# Reading a nanobody interface on a DUF5069 protein, one substitution at a time

The target is a DUF5069 domain-containing protein from Blastopirellula.

Target sequence: MTDSDFFLDDGYFETGHISALDGVHGELHFVYRPMIHADKEAYYELAKRADVAPTTAIATFVTRHLQEWSLARPIEVEQVERLRPRLLERLFYIVMGEIASDQEATDLKN

Starting nanobody: EVQLVESGGGLVQAGGSLRLSCVASGIITDDDGMAWYRQPPGNERDWVATIYRSAALYADSVKGRFTVSRDNAKNTLYLQMNSLEPEDTATYYCWDRKREIWGQGTLVTVSS

Folding the sequences together gives this model.
């Protein structure tokens, strides 16, 4: 067990992987900073605003927490909003710390 | 204006190795996400590998065979390609996310 199994200190980041889903979306590899409770509170405050679309609130926090991804597009709210819905939903829940990302294919051989 | 110049491509037999270099004309740092992409003949440009700080990410098709690295003192990004297969034949491009710039590409041909 490491300290990062319990704490998310400033500067911490993780790598993530979402496998391709045939007919739905391609594979995605990324680097992200997981949300802490304060980040979730800030998300909920943004999502309550009548002048902010729900998808824009999600994309705003995904954008804030992504450091890199395997796509050539810039990491910006407008580009994140254009992700296929199932891919965006998975990415958001991974960034929130609600689900784990997919296992790497090479792990299956061990 | 910063430019990226790739080199190291060529013709190699299957099972062989090549090392590609991408030299930036300006300073690069660990906070510059940098990547390799490749465009097989007649196809779209595909992501190969990304380096960002201590993280290296690889497309499933190249993981275990390719290694991305960089030398910030030389403003250079590298791609070590081992166990090459004919399917790796492509023009390989260097990309800098922060500056949103591409290099001109270097052709890799893997013969059977």
């Amino acid at each position: 067990m490491t300290d990062s199994d319990f704490f998310l200190d400033d500067g911490y980041f993780e790598t993530g992987h979402i496998s391709a889903l045939d007919g739905v979306h391609g594979e995605l590899h990324f680097v992200y900073r997981p949300m802490i409770h304060a980040d979730k509170e800030a998300y909920y405050e943004l999502a309550k605003r009548a002048d902010v679309a729900p998808t824009t609130a999600i994309a705003t926090f995904v954008t804030r927490h992504l450091q890199e991804w395997s796509l050539a597009r810039p990491i910006e709210v407008e580009q994140v909003e254009r992700l296929r819905p199932r891919l965006l939903e998975r990415l958001f829940y991974i960034v929130m710390g609600e689900i784990a990302s997919d296992q790497e294919a090479t792990d299956l051989k061990n | 204006e910063v430019q990226l110049v790739e080199s190291g491509g060529g013709l190699v037999q299957a099972g062989g190795s090549l090392r590609l270099s991408c030299v930036a004309s300006g300073i690069i740092t660990d906070d510059d996400g940098m990547a390799w992409y490749r465009q097989p003949p007649g196809n779209e440009r595909d992501w190969v590998a990304t380096i960002y700080r201590s993280a290296a990410l690889y497309a499933d098709s190249v993981k275990g065979r390719f290694t991305v690295s960089r030398d910030n003192a030389k403003n250079t990004l590298y791609l070590q390609m081992n166990s090459l297969e004919p399917e790796d034949t492509a023009t390989y491009y260097c990309w800098d996310r922060k500056r949103e710039i591409w290099g001109q590409g270097t052709l890799v041909t893997v013969s059977s």

Every structure and every binding outcome here comes from computer prediction; none has been measured in the laboratory. Residues are numbered sequentially along each chain shown, not by an antibody numbering scheme.

## CDR2 along the target's strands

Trial 1: What happens when three neighbouring CDR2 residues of the starting design change together, Y52→I, S54→N and A55→K?

Prediction: the trio is expected to hurt binding badly, so the starting design remains the incumbent. In that design, the binder's Y52 lies against the target's V31, Q67 and E68 and hydrogen-bonds to Q67, while S54 and A55 make only light contact. The variant yields no reliable pose. Isoleucine cannot supply tyrosine's ring or hydroxyl, which may matter, but the three substitutions are not separated here.

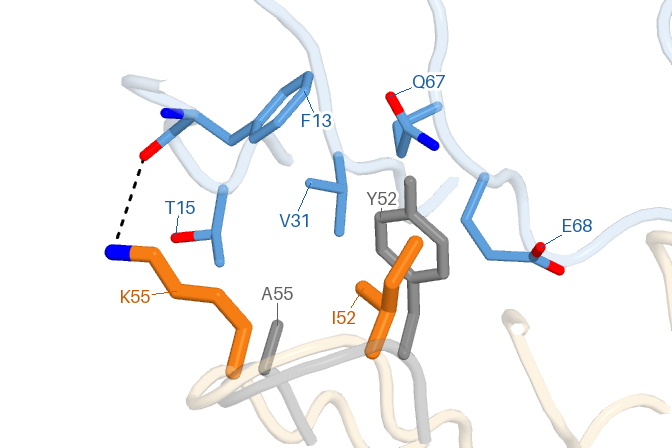
Y52→I and A55→K near the target's F13, T15, V31, Q67 and E68, with the old side chains gray, the new ones orange and the target's residues blue. In every panel, a dashed line is a polar contact in that particular model; the text goes by what most predictions agree on, which may be fewer bonds.

Trial 2: Does a larger side chain at the end of CDR2, A59→L, change the picture?

Prediction: A59→L is predicted to improve binding plainly, and it becomes the incumbent. The binder's A59 only grazes the target's E27; L59 rests firmly against it. Nearby, the binder's D60 gains a hydrogen bond to the target's H17, although Y37 loses one to the backbone of S70. A likely reason is that leucine's extra size covers more of the target's surface.

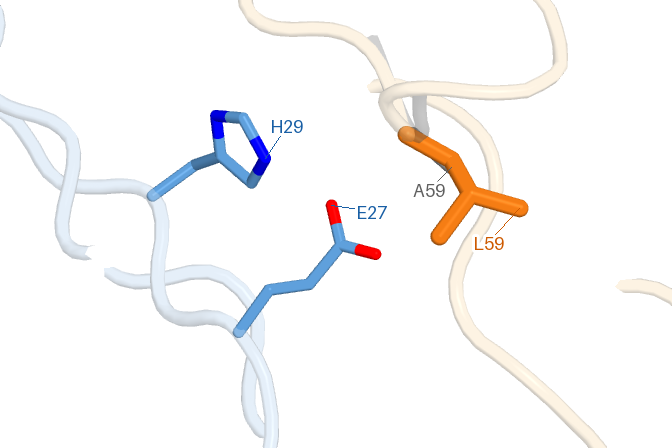
A59→L beside the target's E27 and H29.

Trial 3: What does one extra methyl group do in CDR2, with S54→T?

Prediction: S54→T is expected to be tolerated, with binding about level, so the incumbent is unchanged. Both the binder's S54 and its replacement T54 make only slight contact with the target's F13. Serine and threonine are both small and carry a hydroxyl, so a near-neutral result is plausible.

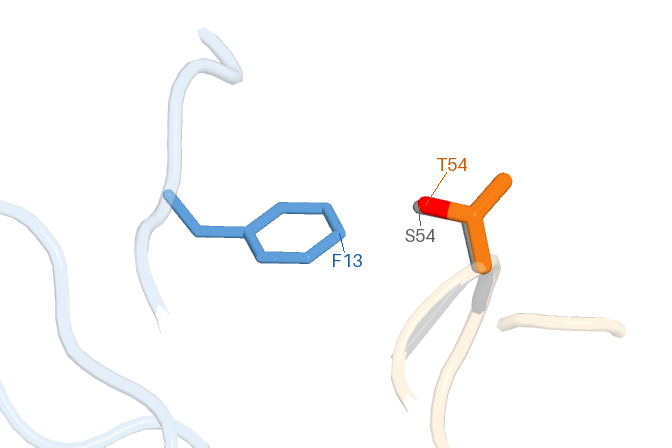
S54→T beside the target's F13.

Trial 4: Can an aliphatic residue replace the CDR2 tyrosine on its own, as Y52→L?

Prediction: this single substitution is predicted to be severely damaging, and the incumbent stands. The binder's Y52 packs against the target's V31, Q67 and E68 and hydrogen-bonds to Q67. With L52, no binding pose can be trusted. Leucine is greasy but has neither an aromatic ring nor a hydroxyl, and the loss of one or both probably explains the result.

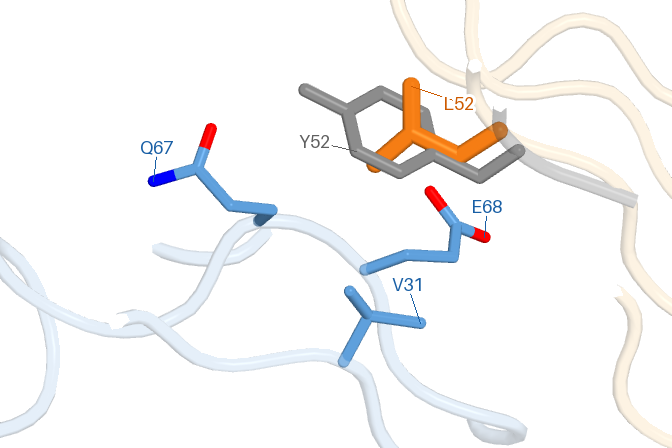
Y52→L beside the target's V31, Q67 and E68.

Trial 5: What if R53→K and A56→L are combined with L59→A, which restores the original alanine?

Prediction: the combination performs about on par with the incumbent in silico and is not carried forward. The binder's K53 still packs on the target's F13, as R53 does, and position 56 has no steady target contact with either residue. A59 falls back to light contact with E27 and H29, and T50 no longer packs on E68. These losses would suggest a weaker design; the contacts do not show what offsets them.

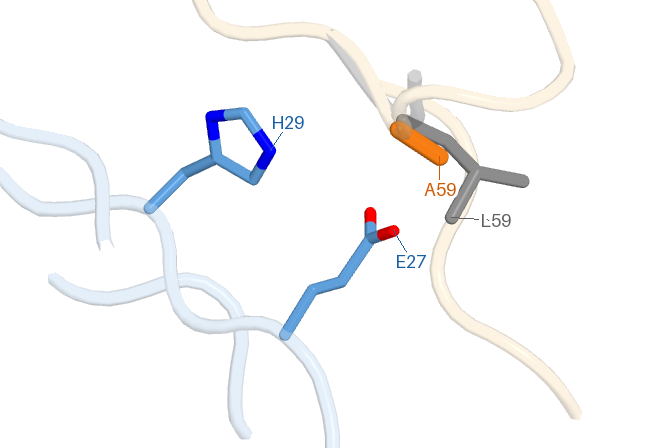
L59→A beside the target's E27 and H29.

Trial 6: How does CDR2 respond to Y52→F, L57→P and L59→F together?

Prediction: the set is expected to hurt binding severely, leaving the incumbent in place. In the incumbent, the binder's L57 sits among the target's T15, H29, F30 and V31, Y52 covers V31, Q67 and E68, and L59 lies on E27. The variant has no dependable pose. Proline restricts the backbone, which may disturb CDR2, but the blame cannot be assigned to one position.

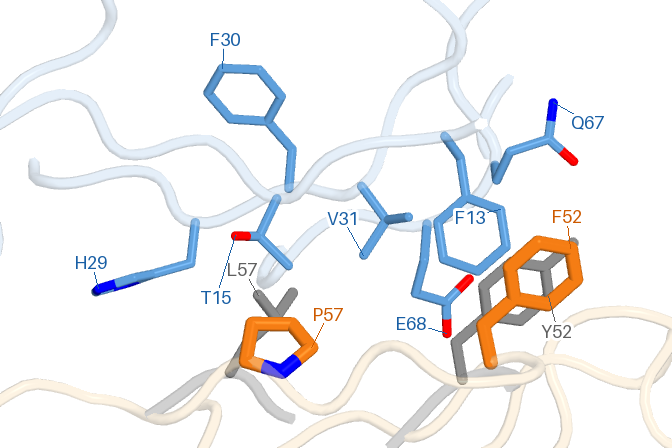
L57→P and Y52→F near the target's F13, T15, H29, F30, V31, Q67 and E68.

Trial 7: Can CDR2 take more bulk through S54→T, A55→L and L59→Y?

Prediction: this trio strongly underperforms the incumbent in silico, so nothing is carried forward. The binder's A55 lightly touches the target's F13, T15 and V31, and L59 packs on E27; the variant offers no pose firm enough to show what replaces those contacts. S54→T alone is near neutral, so suspicion falls on A55→L, L59→Y or their combination, perhaps because of the added size.

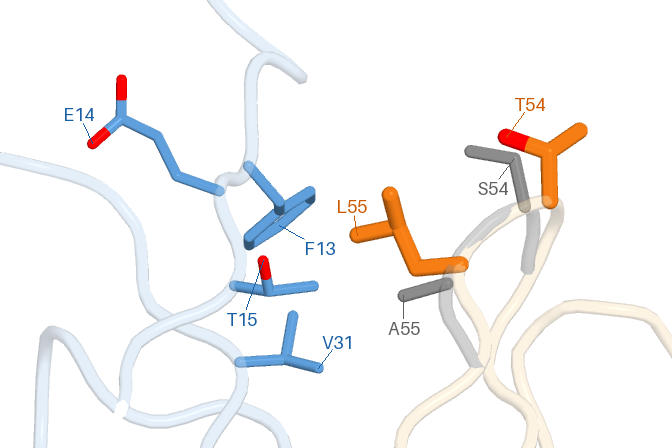
A55→L and S54→T near the target's F13, E14, T15 and V31.

## CDR3 and the centre of CDR2

Trial 8: What follows from changing both loops at once, with Y52→R in CDR2 and R97→S and E100→D in CDR3?

Prediction: the combination is predicted to be highly damaging, and the incumbent holds. The binder's R97 forms a salt bridge with the target's E68, packs on E68 and I75, and hydrogen-bonds to the backbone of W69, L71 and R73. Serine is too short and uncharged to do the same work, a probable contributor. Y52 is also replaced, however, and with no confident structure the effects cannot be divided. E100 has only a light contact with P74 to lose.

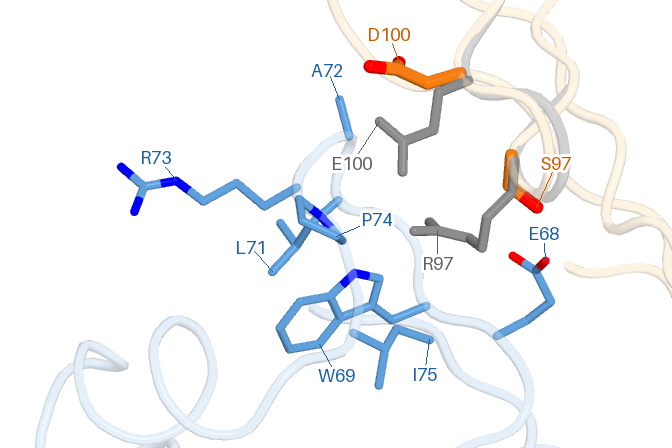
R97→S and E100→D, laid onto the earlier design's pose, near the target's E68, W69, L71, A72, R73, P74 and I75.

Trial 9: Is there room for an aromatic ring in the middle of CDR2, with L57→Y?

Prediction: L57→Y alone is expected to impair binding drastically, so the incumbent does not change. The binder's L57 packs among the target's T15, H29, F30 and V31. The model finds no convincing placement for Y57. Tyrosine is larger and more polar than leucine, and this snug, largely nonpolar contact probably suits it less well.

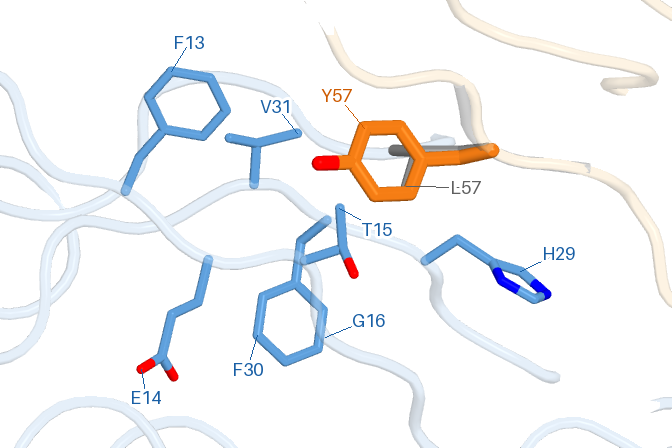
L57→Y, laid onto the earlier design's pose, near the target's F13, E14, T15, G16, H29, F30 and V31.

Trial 10: How much rests on the CDR3 arginine alone, tested by R97→G?

Prediction: R97→G is predicted to be severely damaging, and the incumbent is kept. This one substitution removes the side chain that pairs with the target's E68, packs on E68 and I75, and bonds to the backbone of W69, L71 and R73. No trustworthy pose remains. Glycine has no side chain to make any of these contacts, which is the likeliest reason.

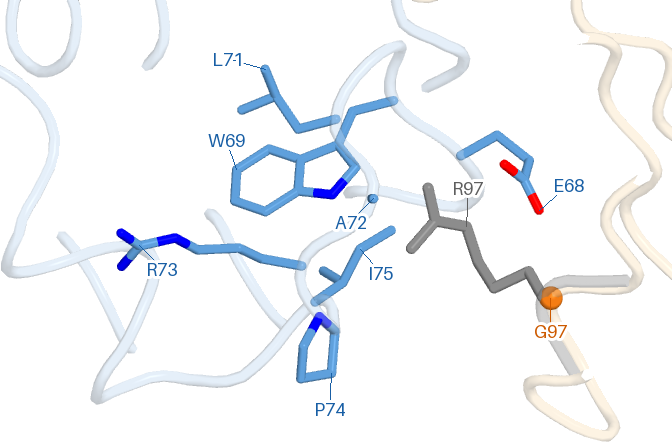
R97→G, laid onto the earlier design's pose, near the target's E68, W69, L71, A72, R73, P74 and I75.

Trial 11: What does a very large side chain do at the lightly used CDR2 position, with A55→W?

Prediction: A55→W far underperforms the incumbent in silico and is set aside. The binder's A55 brushes the target's F13, T15 and V31 without packing closely on them. For W55 the prediction gives no settled arrangement. Tryptophan's bulky, rigid ring system may simply be too large to fit here.

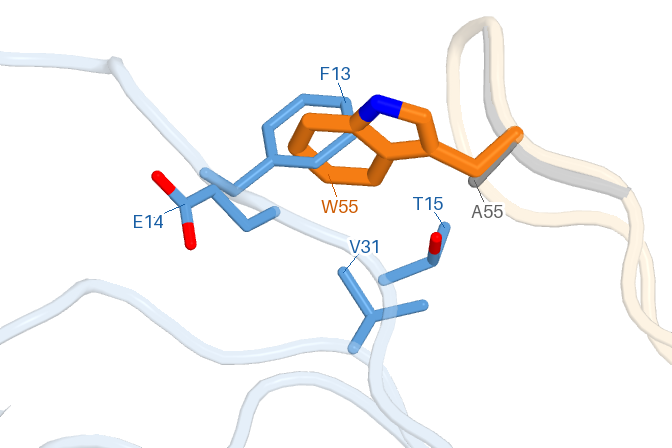
A55→W, laid onto the earlier design's pose, near the target's F13, E14, T15 and V31.

## CDR1, CDR2 and CDR3 around E68

Trial 12: What happens beside the target's acidic E68 when G33→E in CDR1 joins T50→V and Y52→F in CDR2?

Prediction: the trio is expected to hurt binding severely, and the incumbent remains. All three binder positions touch the target's E68 in the incumbent: G33 lightly, T50 and Y52 by packing. The variant's pose is too uncertain to interpret. Placing a negative glutamate near a negative E68 invites repulsion, a reasonable suspect, though the other two substitutions may contribute.

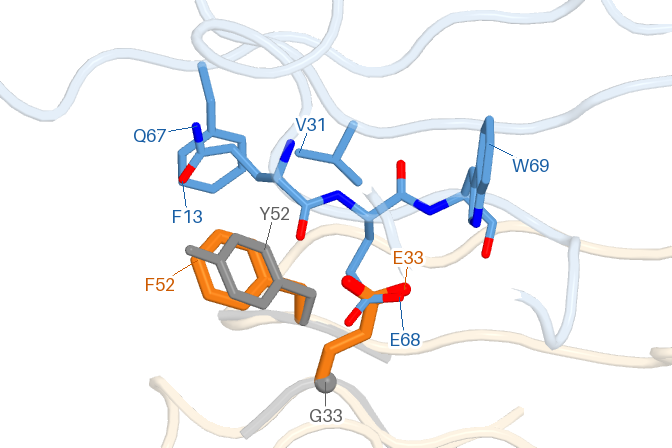
Y52→F and G33→E, laid onto the earlier design's pose, near the target's F13, V31, Q67, E68 and W69.

Trial 13: Can tyrosine stand in for the CDR3 arginine when R97→Y is combined with Y52→F and L59→I?

Prediction: the combination is predicted to be strongly damaging, so the incumbent is retained. The binder's R97 has its salt bridge to the target's E68 and its bonds to the backbone of W69, L71 and R73. Tyrosine carries no positive charge to pair with E68, consistent with the poor result of R97→G. The pose is unreliable, and the parts played by F52 and I59 stay unresolved.

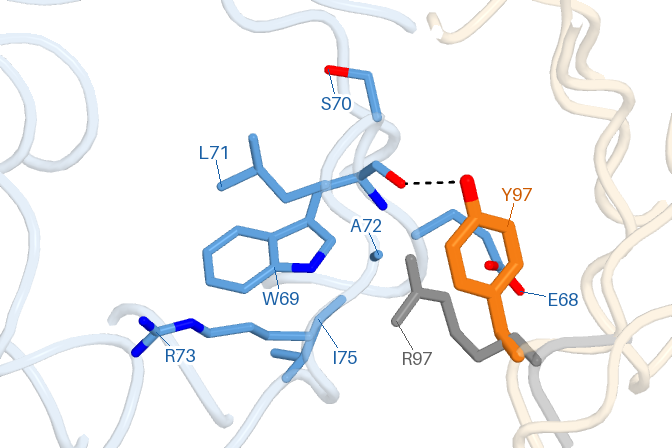
R97→Y near the target's E68, W69, S70, L71, A72, R73 and I75.

Trial 14: How does CDR2 fare with S54→T, L57→H and Y58→V?

Prediction: these substitutions are expected to impair binding greatly, and the incumbent is unchanged. The binder's L57 packs on the target's T15, H29, F30 and V31, while the backbone of Y58 hydrogen-bonds to H29. No solid pose shows whether either feature survives. Histidine is more polar than leucine, a plausible handicap that agrees with the failure of L57→Y, but Y58→V could also matter.

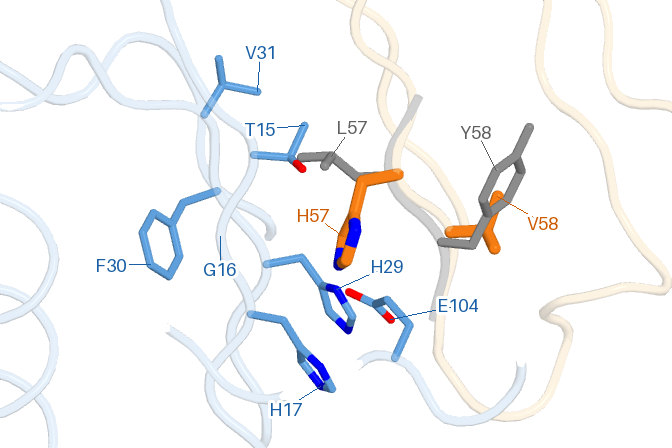
L57→H and Y58→V, laid onto the earlier design's pose, near the target's T15, G16, H17, H29, F30, V31 and E104.

Trial 15: Does histidine preserve the CDR3 anchor when R97→H is made with T50→I and S54→N?

Prediction: the set is predicted to be far worse than the incumbent, which stays. Here the contacts can be followed. The binder's H97 still packs on the target's E68 and I75, but the salt bridge and the bonds to the backbone of W69, L71 and R73 are gone. I50 gains packing on W69 and S70, yet this does not rescue the design. Histidine's shorter reach and weaker positive charge probably count against it.

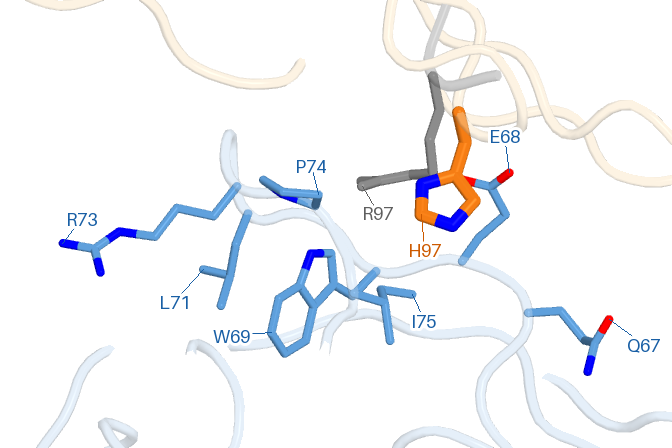
R97→H near the target's Q67, E68, W69, L71, R73, P74 and I75.

Trial 16: What do G33→S in CDR1, A55→K in CDR2 and E100→N in CDR3 do together?

Prediction: the trio is predicted to be highly advantageous and becomes the new incumbent. The binder's S33 now packs on and hydrogen-bonds to the target's E68, where G33 only grazed it. K55 packs on T15 and V31, while N100 has no steady contact. Y52 loses its bond to Q67, and Y37 its packing on A72. Serine's small polar side chain and lysine's long, flexible one plausibly suit their sites, but the gain belongs to the set.

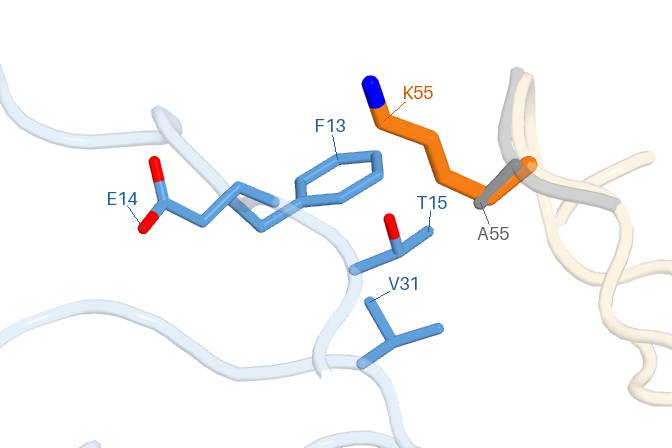
A55→K near the target's F13, E14, T15 and V31.

## The design as a whole

The best design overall combines A59→L with G33→S, A55→K and E100→N, and is predicted to bind far better than the starting nanobody.

Final nanobody: EVQLVESGGGLVQAGGSLRLSCVASGIITDDDSMAWYRQPPGNERDWVATIYRSKALYLDSVKGRFTVSRDNAKNTLYLQMNSLEPEDTATYYCWDRKRNIWGQGTLVTVSS

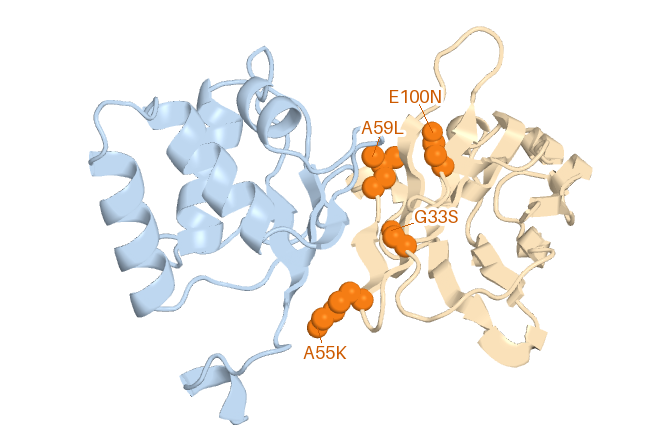
The whole final complex, with the target pale blue, the binder pale orange and the side chains that differ from the start shown as orange spheres.

## What this target wants from a binder

The predictions favor keeping arginine at binder position 97. It meets the target's E68 with opposite charge and bonds to the backbone of W69, L71 and R73. Glycine alone is severely damaging there, and serine, tyrosine and histidine all appear in poor combinations.

They also favor tyrosine at 52 and leucine at 57. Y52→L and L57→Y each fail alone. Phenylalanine at 52 appears only in failing sets, so its own effect is unknown; the final design keeps Y52's packing without its bond to Q67.

Around these anchors, a small polar residue at 33 looks suitable beside E68, while an acidic one is a risk. At 55, lysine belongs to the best set but also to a failing one that lost Y52; tryptophan is best avoided. Leucine at 59 helps when added alone, though the near-even result with alanine restored alongside two other substitutions leaves its importance open. Position 54 tolerates threonine. In short, the predictions favor positive charge opposite E68, a close nonpolar fit around F30 and V31, and caution with bulk in CDR2.